# Mutating an antibody Fv against a bacterial helix-turn-helix domain protein

Target, a helix-turn-helix domain protein from Bacteria: MKAARLETSPRLQRVLDYLSDGREHSTLDIVVGASVCAVNSCIAELRANGYHITCRREGDVWLYRLVARAEAA

Starting Fv, numbered sequentially along each chain (H: heavy, L: light; target residues carry no prefix): VH: EVQLVESGGGLVKPGGSLRLSCAASGFTFSYVLMHWVRQAPGKGLEWVSSIDFIGGGQYYADSVKGRFTISRDNSGNSLFLQMNSLRVEDTAVYYCARDADSGDEDYPGDSLLNWGQGTLVTVSS VL: QSVLTQTPSASGTPGQRVTISCSGSRSLFGTNYIYWFQQFPGAAPQLLIYRSTNRPSGVPARFSGSKSDTSASLAISGLRSEDEAHYYCAATDRFSKEDVFGGGTKVTVL

Predicted complex (target, then binder):
Amino acid sequence: MKAARLETSPRLQRVLDYLSDGREHSTLDIVVGASVCAVNSCIAELRANGYHITCRREGDVWLYRLVARAEAA
Amino acid sequence: EVQLVESGGGLVKPGGSLRLSCAASGFTFSYVLMHWVRQAPGKGLEWVSSIDFIGGGQYYADSVKGRFTISRDNSGNSLFLQMNSLRVEDTAVYYCARDADSGDEDYPGDSLLNWGQGTLVTVSS
Amino acid sequence: QSVLTQTPSASGTPGQRVTISCSGSRSLFGTNYIYWFQQFPGAAPQLLIYRSTNRPSGVPARFSGSKSDTSASLAISGLRSEDEAHYYCAATDRFSKEDVFGGGTKVTVL
Repeated sequence: MKAARLETSPRLQRVLDYLSDGREHSTLDIVVGASVCAVNSCIAELRANGYHITCRREGDVWLYRLVARAEAA
Repeated sequence: EVQLVESGGGLVKPGGSLRLSCAASGFTFSYVLMHWVRQAPGKGLEWVSSIDFIGGGQYYADSVKGRFTISRDNSGNSLFLQMNSLRVEDTAVYYCARDADSGDEDYPGDSLLNWGQGTLVTVSS
Repeated sequence: QSVLTQTPSASGTPGQRVTISCSGSRSLFGTNYIYWFQQFPGAAPQLLIYRSTNRPSGVPARFSGSKSDTSASLAISGLRSEDEAHYYCAATDRFSKEDVFGGGTKVTVL
């Protein structure tokens, strides 16, 4: 799947902004907080735009987190 | 070691302005969610403001919206709080704090949330 | 703005178990994490519990956290005189991204 470019995609920008606190958010949190329908698609496209987003399962809930890797000075 | 050092506090009259600074070291500042938290003398902790590390958002407590502006300079490892239209009730020690959950891909199980020592802001006529 | 309510004080003798509660709305607690901070007189707060139940390295095992749908608890087992401090819970509203602290609980060691 060819990812949309972040700079021209309002939906990807909304998801990125919502995840920019670096905290874990469920699929439903992202649907509500970023006003998007296809969370899995948005996550895949953000990863293709170079963002590191982890995913883990807690019970029946999937949790996503934007992870900023440390860069040494 | 992680260090956060606040500065810029002082005495100011109601209606005045101050700009607080927080110098950060010992971690990759540009990938950490940052906070300002205040504590009035003899009172509890009150969250003031937060700023995302990618620049996606700035968030404010209702008591300071429209008067305070949080900002950061990632190349200079610095966090700022511009405080305008100060009121007597803004009198507090202001702490700079890094978020407990942001930063490294692994959760920070080996580190405590780091807070600075605080800087005192006194608003009095 | 969201509110977290803490009991204002708790006390115990050395060796006892003390439990501090923190309560709030279902929307604030739901899937949100609760954080606990310890503050000694004259000092900045320090993180004690993150993600509701986890201890950072260096925090003694006698501190433990738990959470339900509308409340969270911090337990101190084997209370020691050095545990006398103020304890604050904190949470973040997932949608507004606004943080909130509880009013604090002063723990006194008798």

All structures and binding effects reported here were predicted, not measured.

## Trial 1

The starting Fv, as first template, received H:F53I and H:G56L in CDR-H2 and H:S102G in CDR-H3. H:F53 had rested against G22, L66 and A68, while H:G56 had grazed D17 and H:S102 had grazed D21, G22 and R65.

As a result of these mutations, predicted affinity was lost. The variant could not be placed reliably. Losing the aromatic ring may have mattered, but its effect was not isolated.

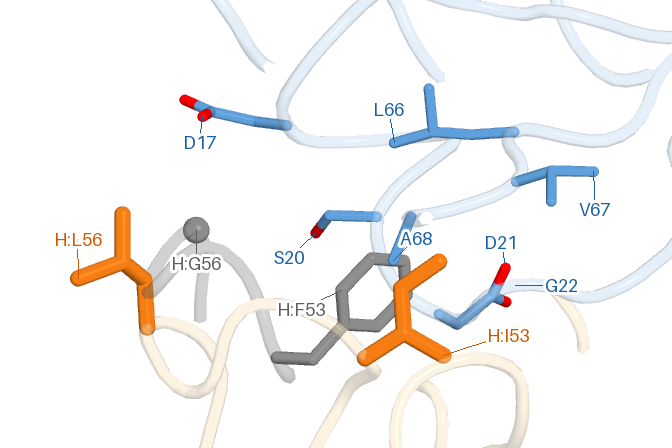
H:F53I and H:G56L near D17, S20, G22 and L66, with old side chains gray, new ones orange and target residues blue. In every panel, a dashed line is a polar contact in that particular model; some don't hold up in repeat predictions, and the text doesn't count them.

## Trial 2

H:D99F replaced a CDR-H3 aspartate that had formed a salt bridge with R23, in a target loop.

The modelled interface was likely worse than the template's, and no dependable pose emerged. Phenylalanine is bulky and cannot balance an arginine's charge, so this position probably needed its acid.

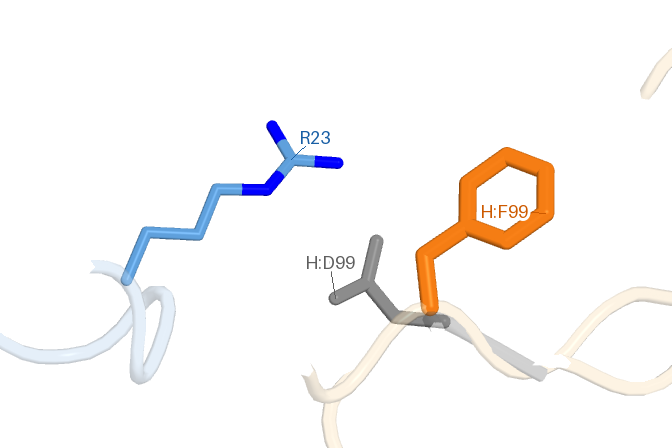
H:D99F beside R23, with the variant laid onto the template's pose.

## Trial 3

H:T28I, H:I54H and L:R94N were made together. H:T28 had no lasting contact, and H:I54 had leaned on L66. In CDR-L3, L:R94 had a backbone hydrogen bond with Y18 and a salt bridge with D29.

It seemed that this set was unfavorable to predicted binding. The pose became uncertain. Asparagine cannot form the salt bridge and histidine is a more polar neighbor for L66, so either could have contributed.

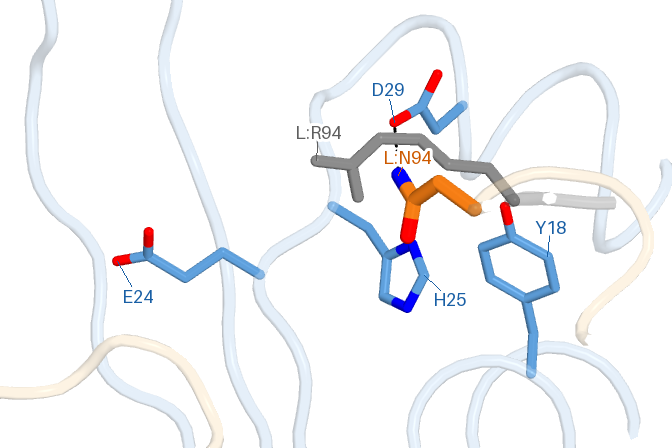
L:R94N with Y18, E24, H25 and D29.

## Trial 4

This trial combined H:G56I, H:G103R and L:R51L. H:G56 had brushed D17, and H:G103 had brushed R65, V67 and A68. L:R51, in CDR-L2, had paired with E24 while lying near the like-charged R56.

With these mutations, computed affinity fell, and the binding mode was unresolved. Any relief from repulsion at R56 may have been outweighed by losing the E24 pairing or by placing a new arginine near R65.

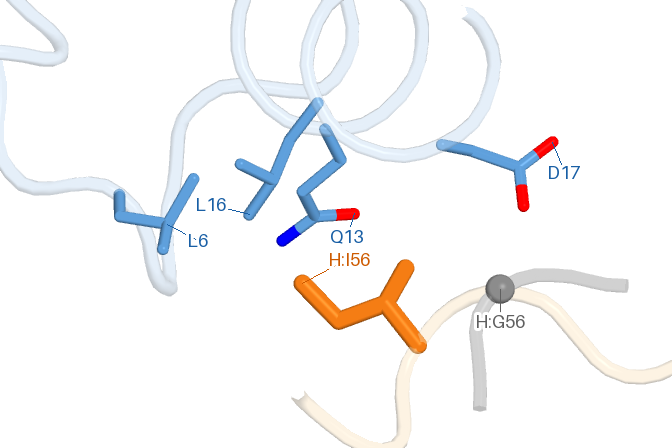
H:G56I with L6, Q13, L16 and D17.

## Trial 5

H:D106L changed a CDR-H3 aspartate that had no regular partner on the target.

The modelled interface was likely about equal to the template's, and the mutation was not kept. Leucine found no partner either, which probably explained the indifference, although contacts of H:F53 with A68 and H:I54 with L66 lapsed.

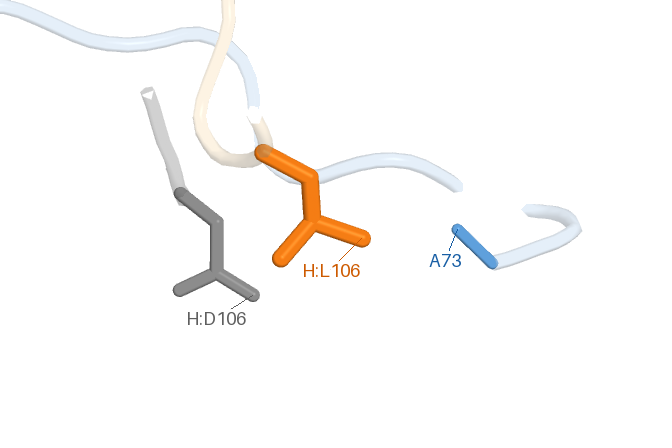
H:D106L with A73.

## Trial 6

H:Y31R, H:S111G and L:F29L were introduced together. H:Y31, in CDR-H1, had lain against A68 and R69. The other residues had made no consistent contact.

It seemed that the combination was favorable to predicted binding, and it became the template. H:R31 only skimmed V67 and A68, H:G111 skimmed R23, and L:L29 stayed clear. H:L33 lost its contact with D21, and L:D99 its salt bridge with R23. These contacts did not explain the gain, and no single mutation could be credited.

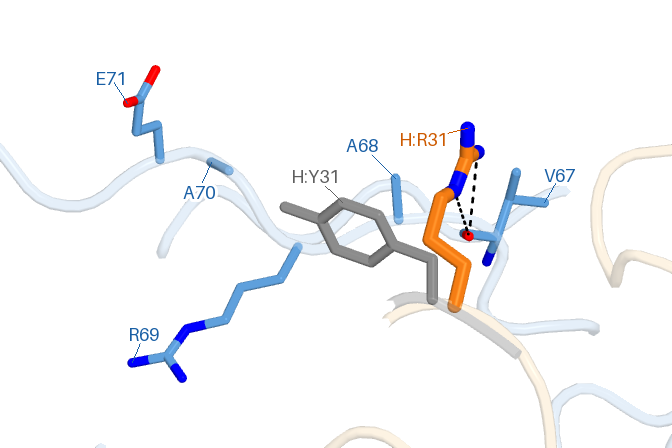
H:Y31R with V67, A68, R69, A70 and E71.

## Trial 7

Next came H:F53L, H:G109D and L:K97N. H:F53 had covered S20, D21, G22 and L66, and H:G109 had lightly met R23 and R65. L:K97 had lain against Y18 and D21, hydrogen-bonding to the Y18 backbone and forming a salt bridge with D21.

As a result of these mutations, much predicted affinity was lost. No trustworthy pose remained. Removing both the ring and the lysine's charge plausibly weakened the hold around D21, though the effects could not be separated.

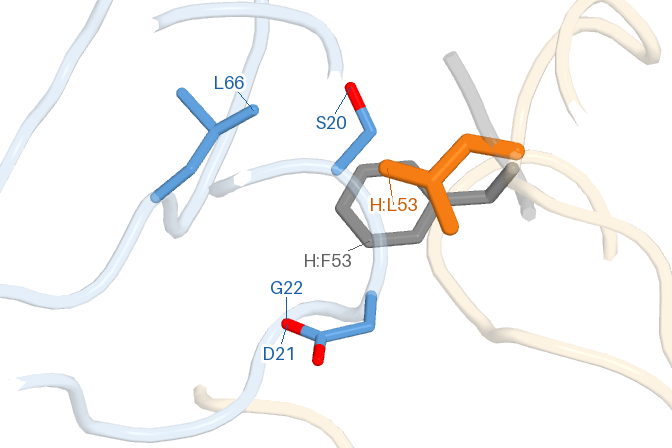
H:F53L with S20, D21, G22 and L66, the variant laid onto the template's pose.

## Trial 8

L:T92Y enlarged a CDR-L3 threonine that had touched R23 and hydrogen-bonded to it.

The computed interface was likely poorer than the template's, and the placement was unreliable. Tyrosine also has a hydroxyl but holds it much farther from the backbone, which may have suited the existing arrangement around R23 less well.

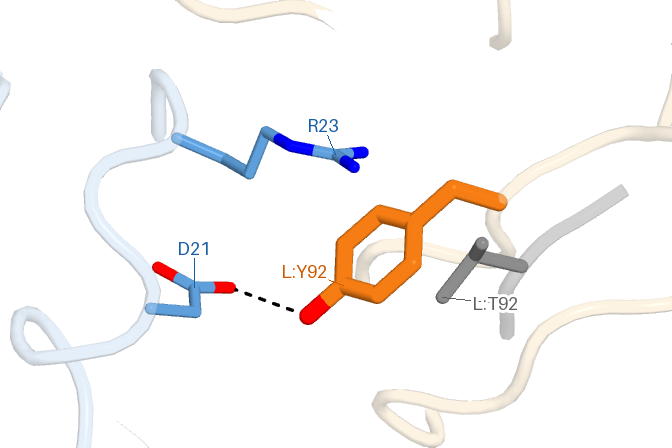
L:T92Y with D21 and R23.

## Trial 9

H:P108G removed a CDR-H3 proline that had only glancing contact with R65.

The mutation appeared favorable to predicted binding and was carried forward. The glycine had no persistent contact itself. However, H:F53 gained a backbone-to-backbone hydrogen bond with S20, H:L33 returned to D21, and H:R31 settled against A68. The benefit was probably indirect, with a more flexible CDR-H3 letting neighboring loops seat better.

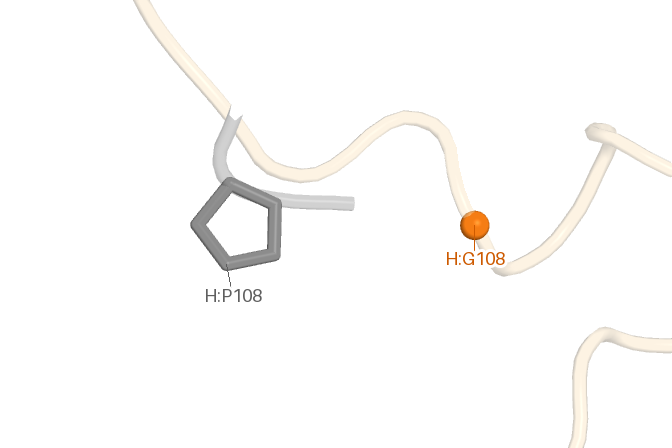
H:P108G, with the old binder laid onto the new pose and no target residue close enough to draw.

## Trial 10

H:L33M changed the CDR-H1 leucine that had sat against D21.

With this mutation, predicted affinity was gained, and the variant became the template. Methionine kept the D21 contact, H:R31 moved from A68 to V67, and L:T92 lost its hydrogen bond to R23. An unbranched, flexible side chain may have fitted the target loop more easily, but the contacts showed no clear cause.

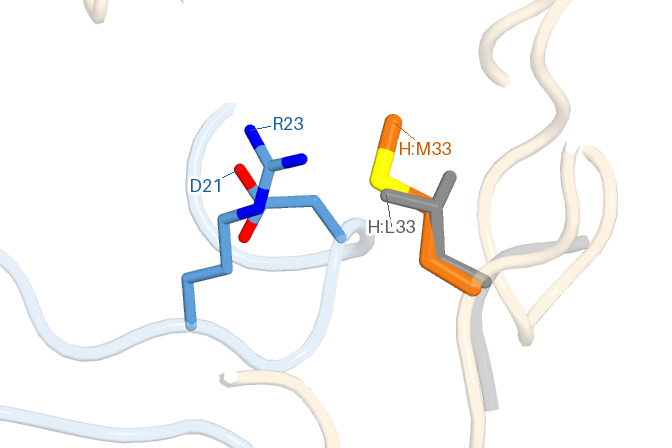
H:L33M with D21 and R23.

## Trial 11

H:D52E lengthened a CDR-H2 aspartate that had nestled against S20 and D21.

The modelled interface was likely far worse than the template's. Glutamate still touched the same residues, and L:T92 regained its bond to R23. However, the H:F53 backbone bond with S20 disappeared, as did a hydrogen bond from H:S102 to the D21 backbone. With the charge unchanged, the extra methylene probably disturbed a close fit.

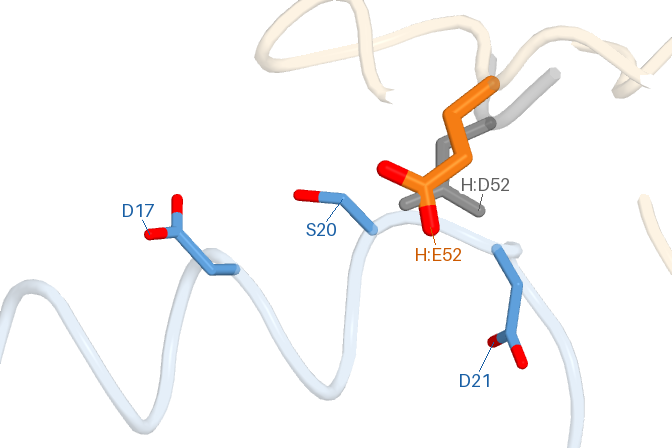
H:D52E with D17, S20 and D21.

## Trial 12

H:S102P replaced the CDR-H3 serine that had hydrogen-bonded to the D21 backbone.

It seemed that proline here was unfavorable to predicted binding. It lay against R65 instead, while H:D52 lost contact with D21, and H:R31 and H:F53 left V67. Proline cannot donate a hydrogen bond, and new contacts at R23 and D29 apparently did not compensate.

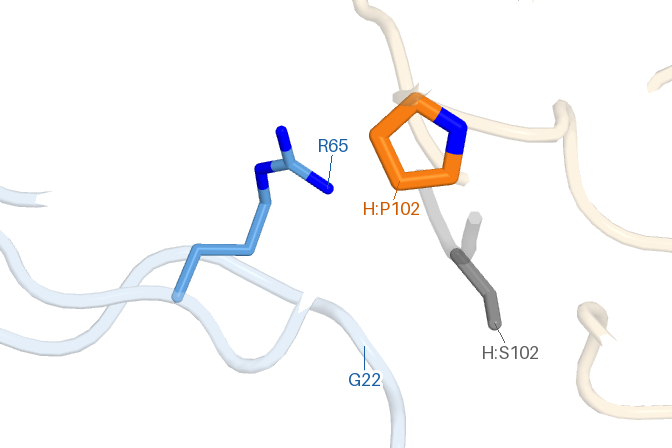
H:S102P with G22 and R65, the old binder laid onto the new pose.

## Trial 13

H:D52N and H:G55L, both in CDR-H2, were combined with H:S102P. H:D52 had touched S20 and D21, H:G55 had no stable contact, and H:S102 had bonded to the D21 backbone.

As a result of these mutations, predicted affinity dropped sharply. The pose shifted. H:N52 stayed on S20 and hydrogen-bonded to the D17 backbone, H:L55 met Q13, L16 and D17, and H:P102 met G22 and V67. H:F53 lost L66 and V67, suggesting that CDR-H2 had traded its hold on the strand for less useful helix contacts.

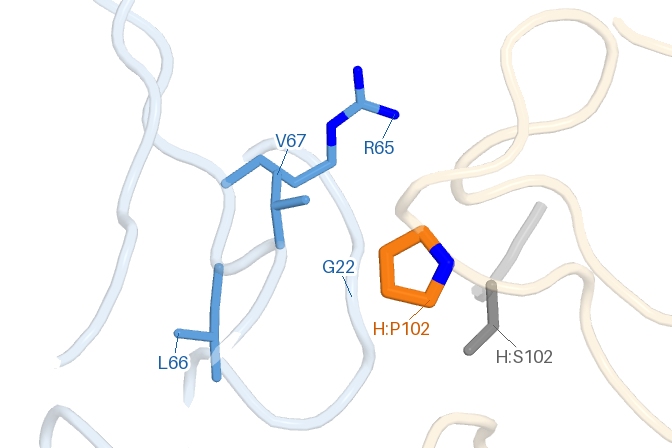
H:S102P with G22, R65, L66 and V67, the old binder laid onto the new pose.

## Trial 14

H:G55L was tried alone, at a glycine that had not engaged the target.

The computed interface was likely much worse than the template's. Leucine reached L16 and D17, but H:D52 lost D21, H:R31 lost V67, and the H:F53 backbone bond with S20 broke. The added bulk may have displaced CDR-H2, or the loop may have needed a backbone shape that glycine adopts more easily.

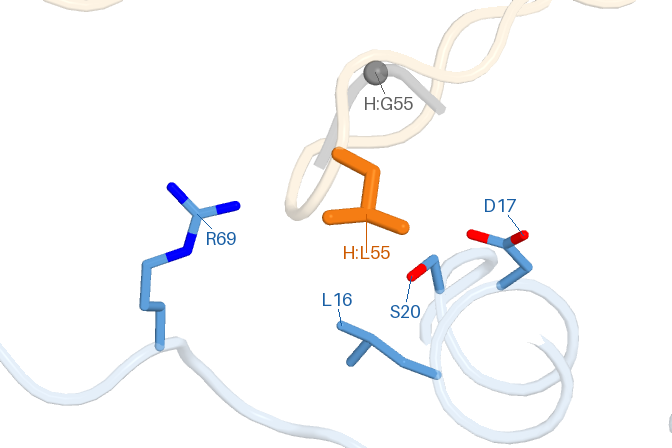
H:G55L with L16, D17, S20 and R69.

## Trial 15

H:G57R put a long, positive side chain on another CDR-H2 glycine with no sustained contact.

The mutation appeared strongly unfavorable to predicted binding. The arginine formed a salt bridge with D17, but H:D52 and H:S102 lost their contacts with D21, and H:G103 lost a backbone hydrogen bond with R65. A charge pair at the edge was probably worth less than the central contacts it cost.

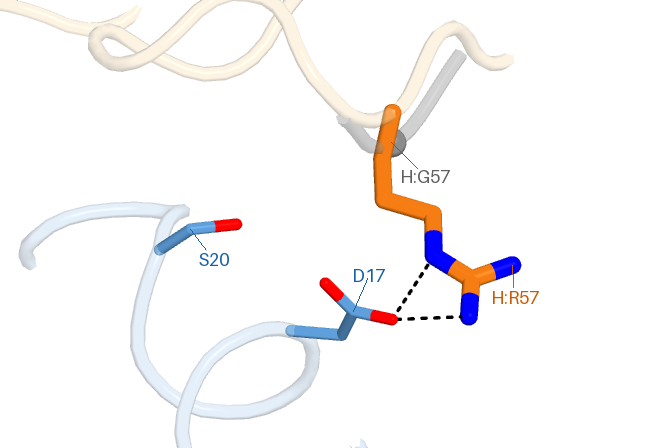
H:G57R with D17 and S20.

## Trial 16

H:G55L, H:G57R and H:S102P were made together. Neither glycine had held on to the target, whereas the serine had bonded to the D21 backbone.

With this set, predicted affinity declined, though less than with either glycine mutation alone. H:L55 touched L16 and D17, H:R57 paired with D17, and H:P102 touched R65 and V67. H:D52 again lost D21, and H:F53 its backbone bond with S20. The penalties did not add up, perhaps because the mutations disturbed the same region.

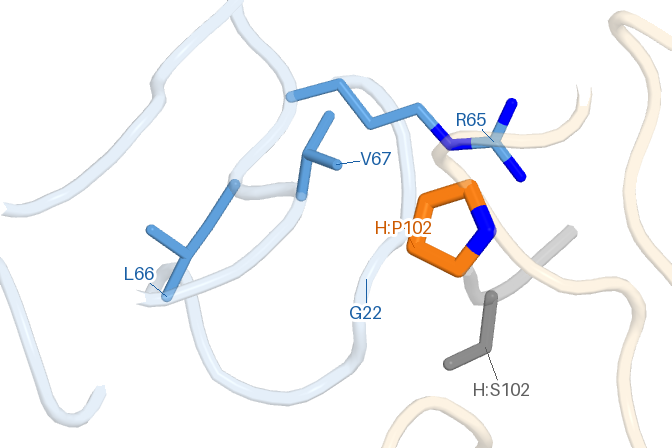
H:S102P with G22, R65, L66 and V67, the old binder laid onto the new pose.

## Trial 17

H:D52N was combined with L:T92Y and L:D99E in CDR-L3. H:D52 had lain against S20 and D21, L:T92 had lain against R23, and L:D99 had just brushed R23.

The modelled interface was likely far worse than the template's. H:N52 added a hydrogen bond to the D17 backbone, L:Y92 added one to D21, and L:E99 formed a salt bridge with R23. Yet the pose shifted, H:R31 and H:F53 left V67, and H:D101 lost a backbone bond with R65. As in trial 13, H:D52N accompanied a shift that seemed to loosen the hold on the strand, but it was never tested alone.

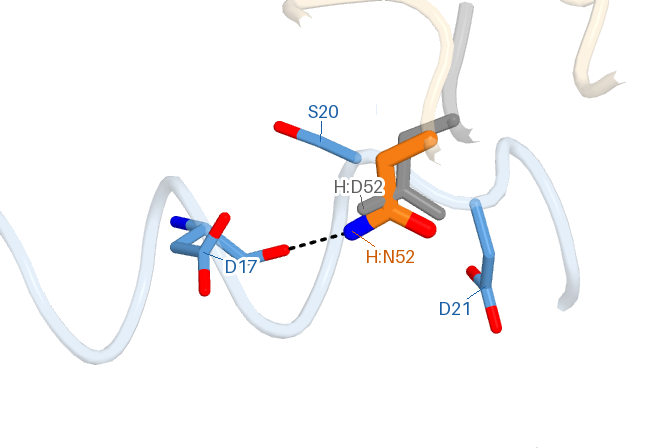
H:D52N with D17, S20 and D21.

## What the target wants

The best design came from trial 10 and carried H:Y31R, H:L33M, H:P108G, H:S111G and L:F29L. It was predicted to bind far better than the starting Fv, with moderate confidence in the interface.

Final Fv: VH: EVQLVESGGGLVKPGGSLRLSCAASGFTFSRVMMHWVRQAPGKGLEWVSSIDFIGGGQYYADSVKGRFTISRDNSGNSLFLQMNSLRVEDTAVYYCARDADSGDEDYGGDGLLNWGQGTLVTVSS VL: QSVLTQTPSASGTPGQRVTISCSGSRSLLGTNYIYWFQQFPGAAPQLLIYRSTNRPSGVPARFSGSKSDTSASLAISGLRSEDEAHYYCAATDRFSKEDVFGGGTKVTVL

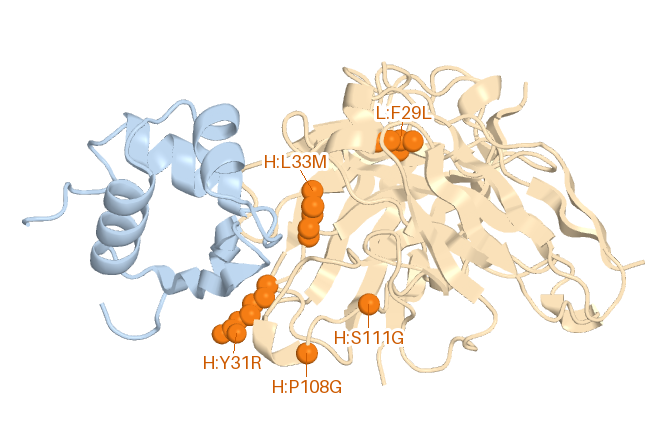
The whole final complex, with the target pale blue, the binder pale orange and side chains that differ from the start as orange spheres.

The predictions favored a close fit around S20, the D21–R23 loop and the R65–V67 strand. That meant a short aspartate at H:52, methionine at H:33 against D21, and a hydrogen-bonding serine at H:102. H:F53 spanned loop and strand, although its aliphatic replacements were tested only in combinations. Backbone hydrogen bonds from H:F53, H:D101 and H:G103 completed the fit, and glycine was preferred to proline at H:108.

Around that core, the predictions favored an acid at H:99 and a small threonine at L:92, both facing R23. The best design also retained positive side chains at L:97 for D21 and L:94 for D29, and the aromatic L:F95 against Y18, V32 and G33, though none was tested alone.

The predictions argued against lengthening H:52, putting proline at H:102, or replacing the glycines at H:55 and H:57 with large side chains. New contacts with L16 and D17 repeatedly came at the expense of the central ones, whereas every retained change left the main charge pairs of H:D99, L:R94 and L:K97 in place.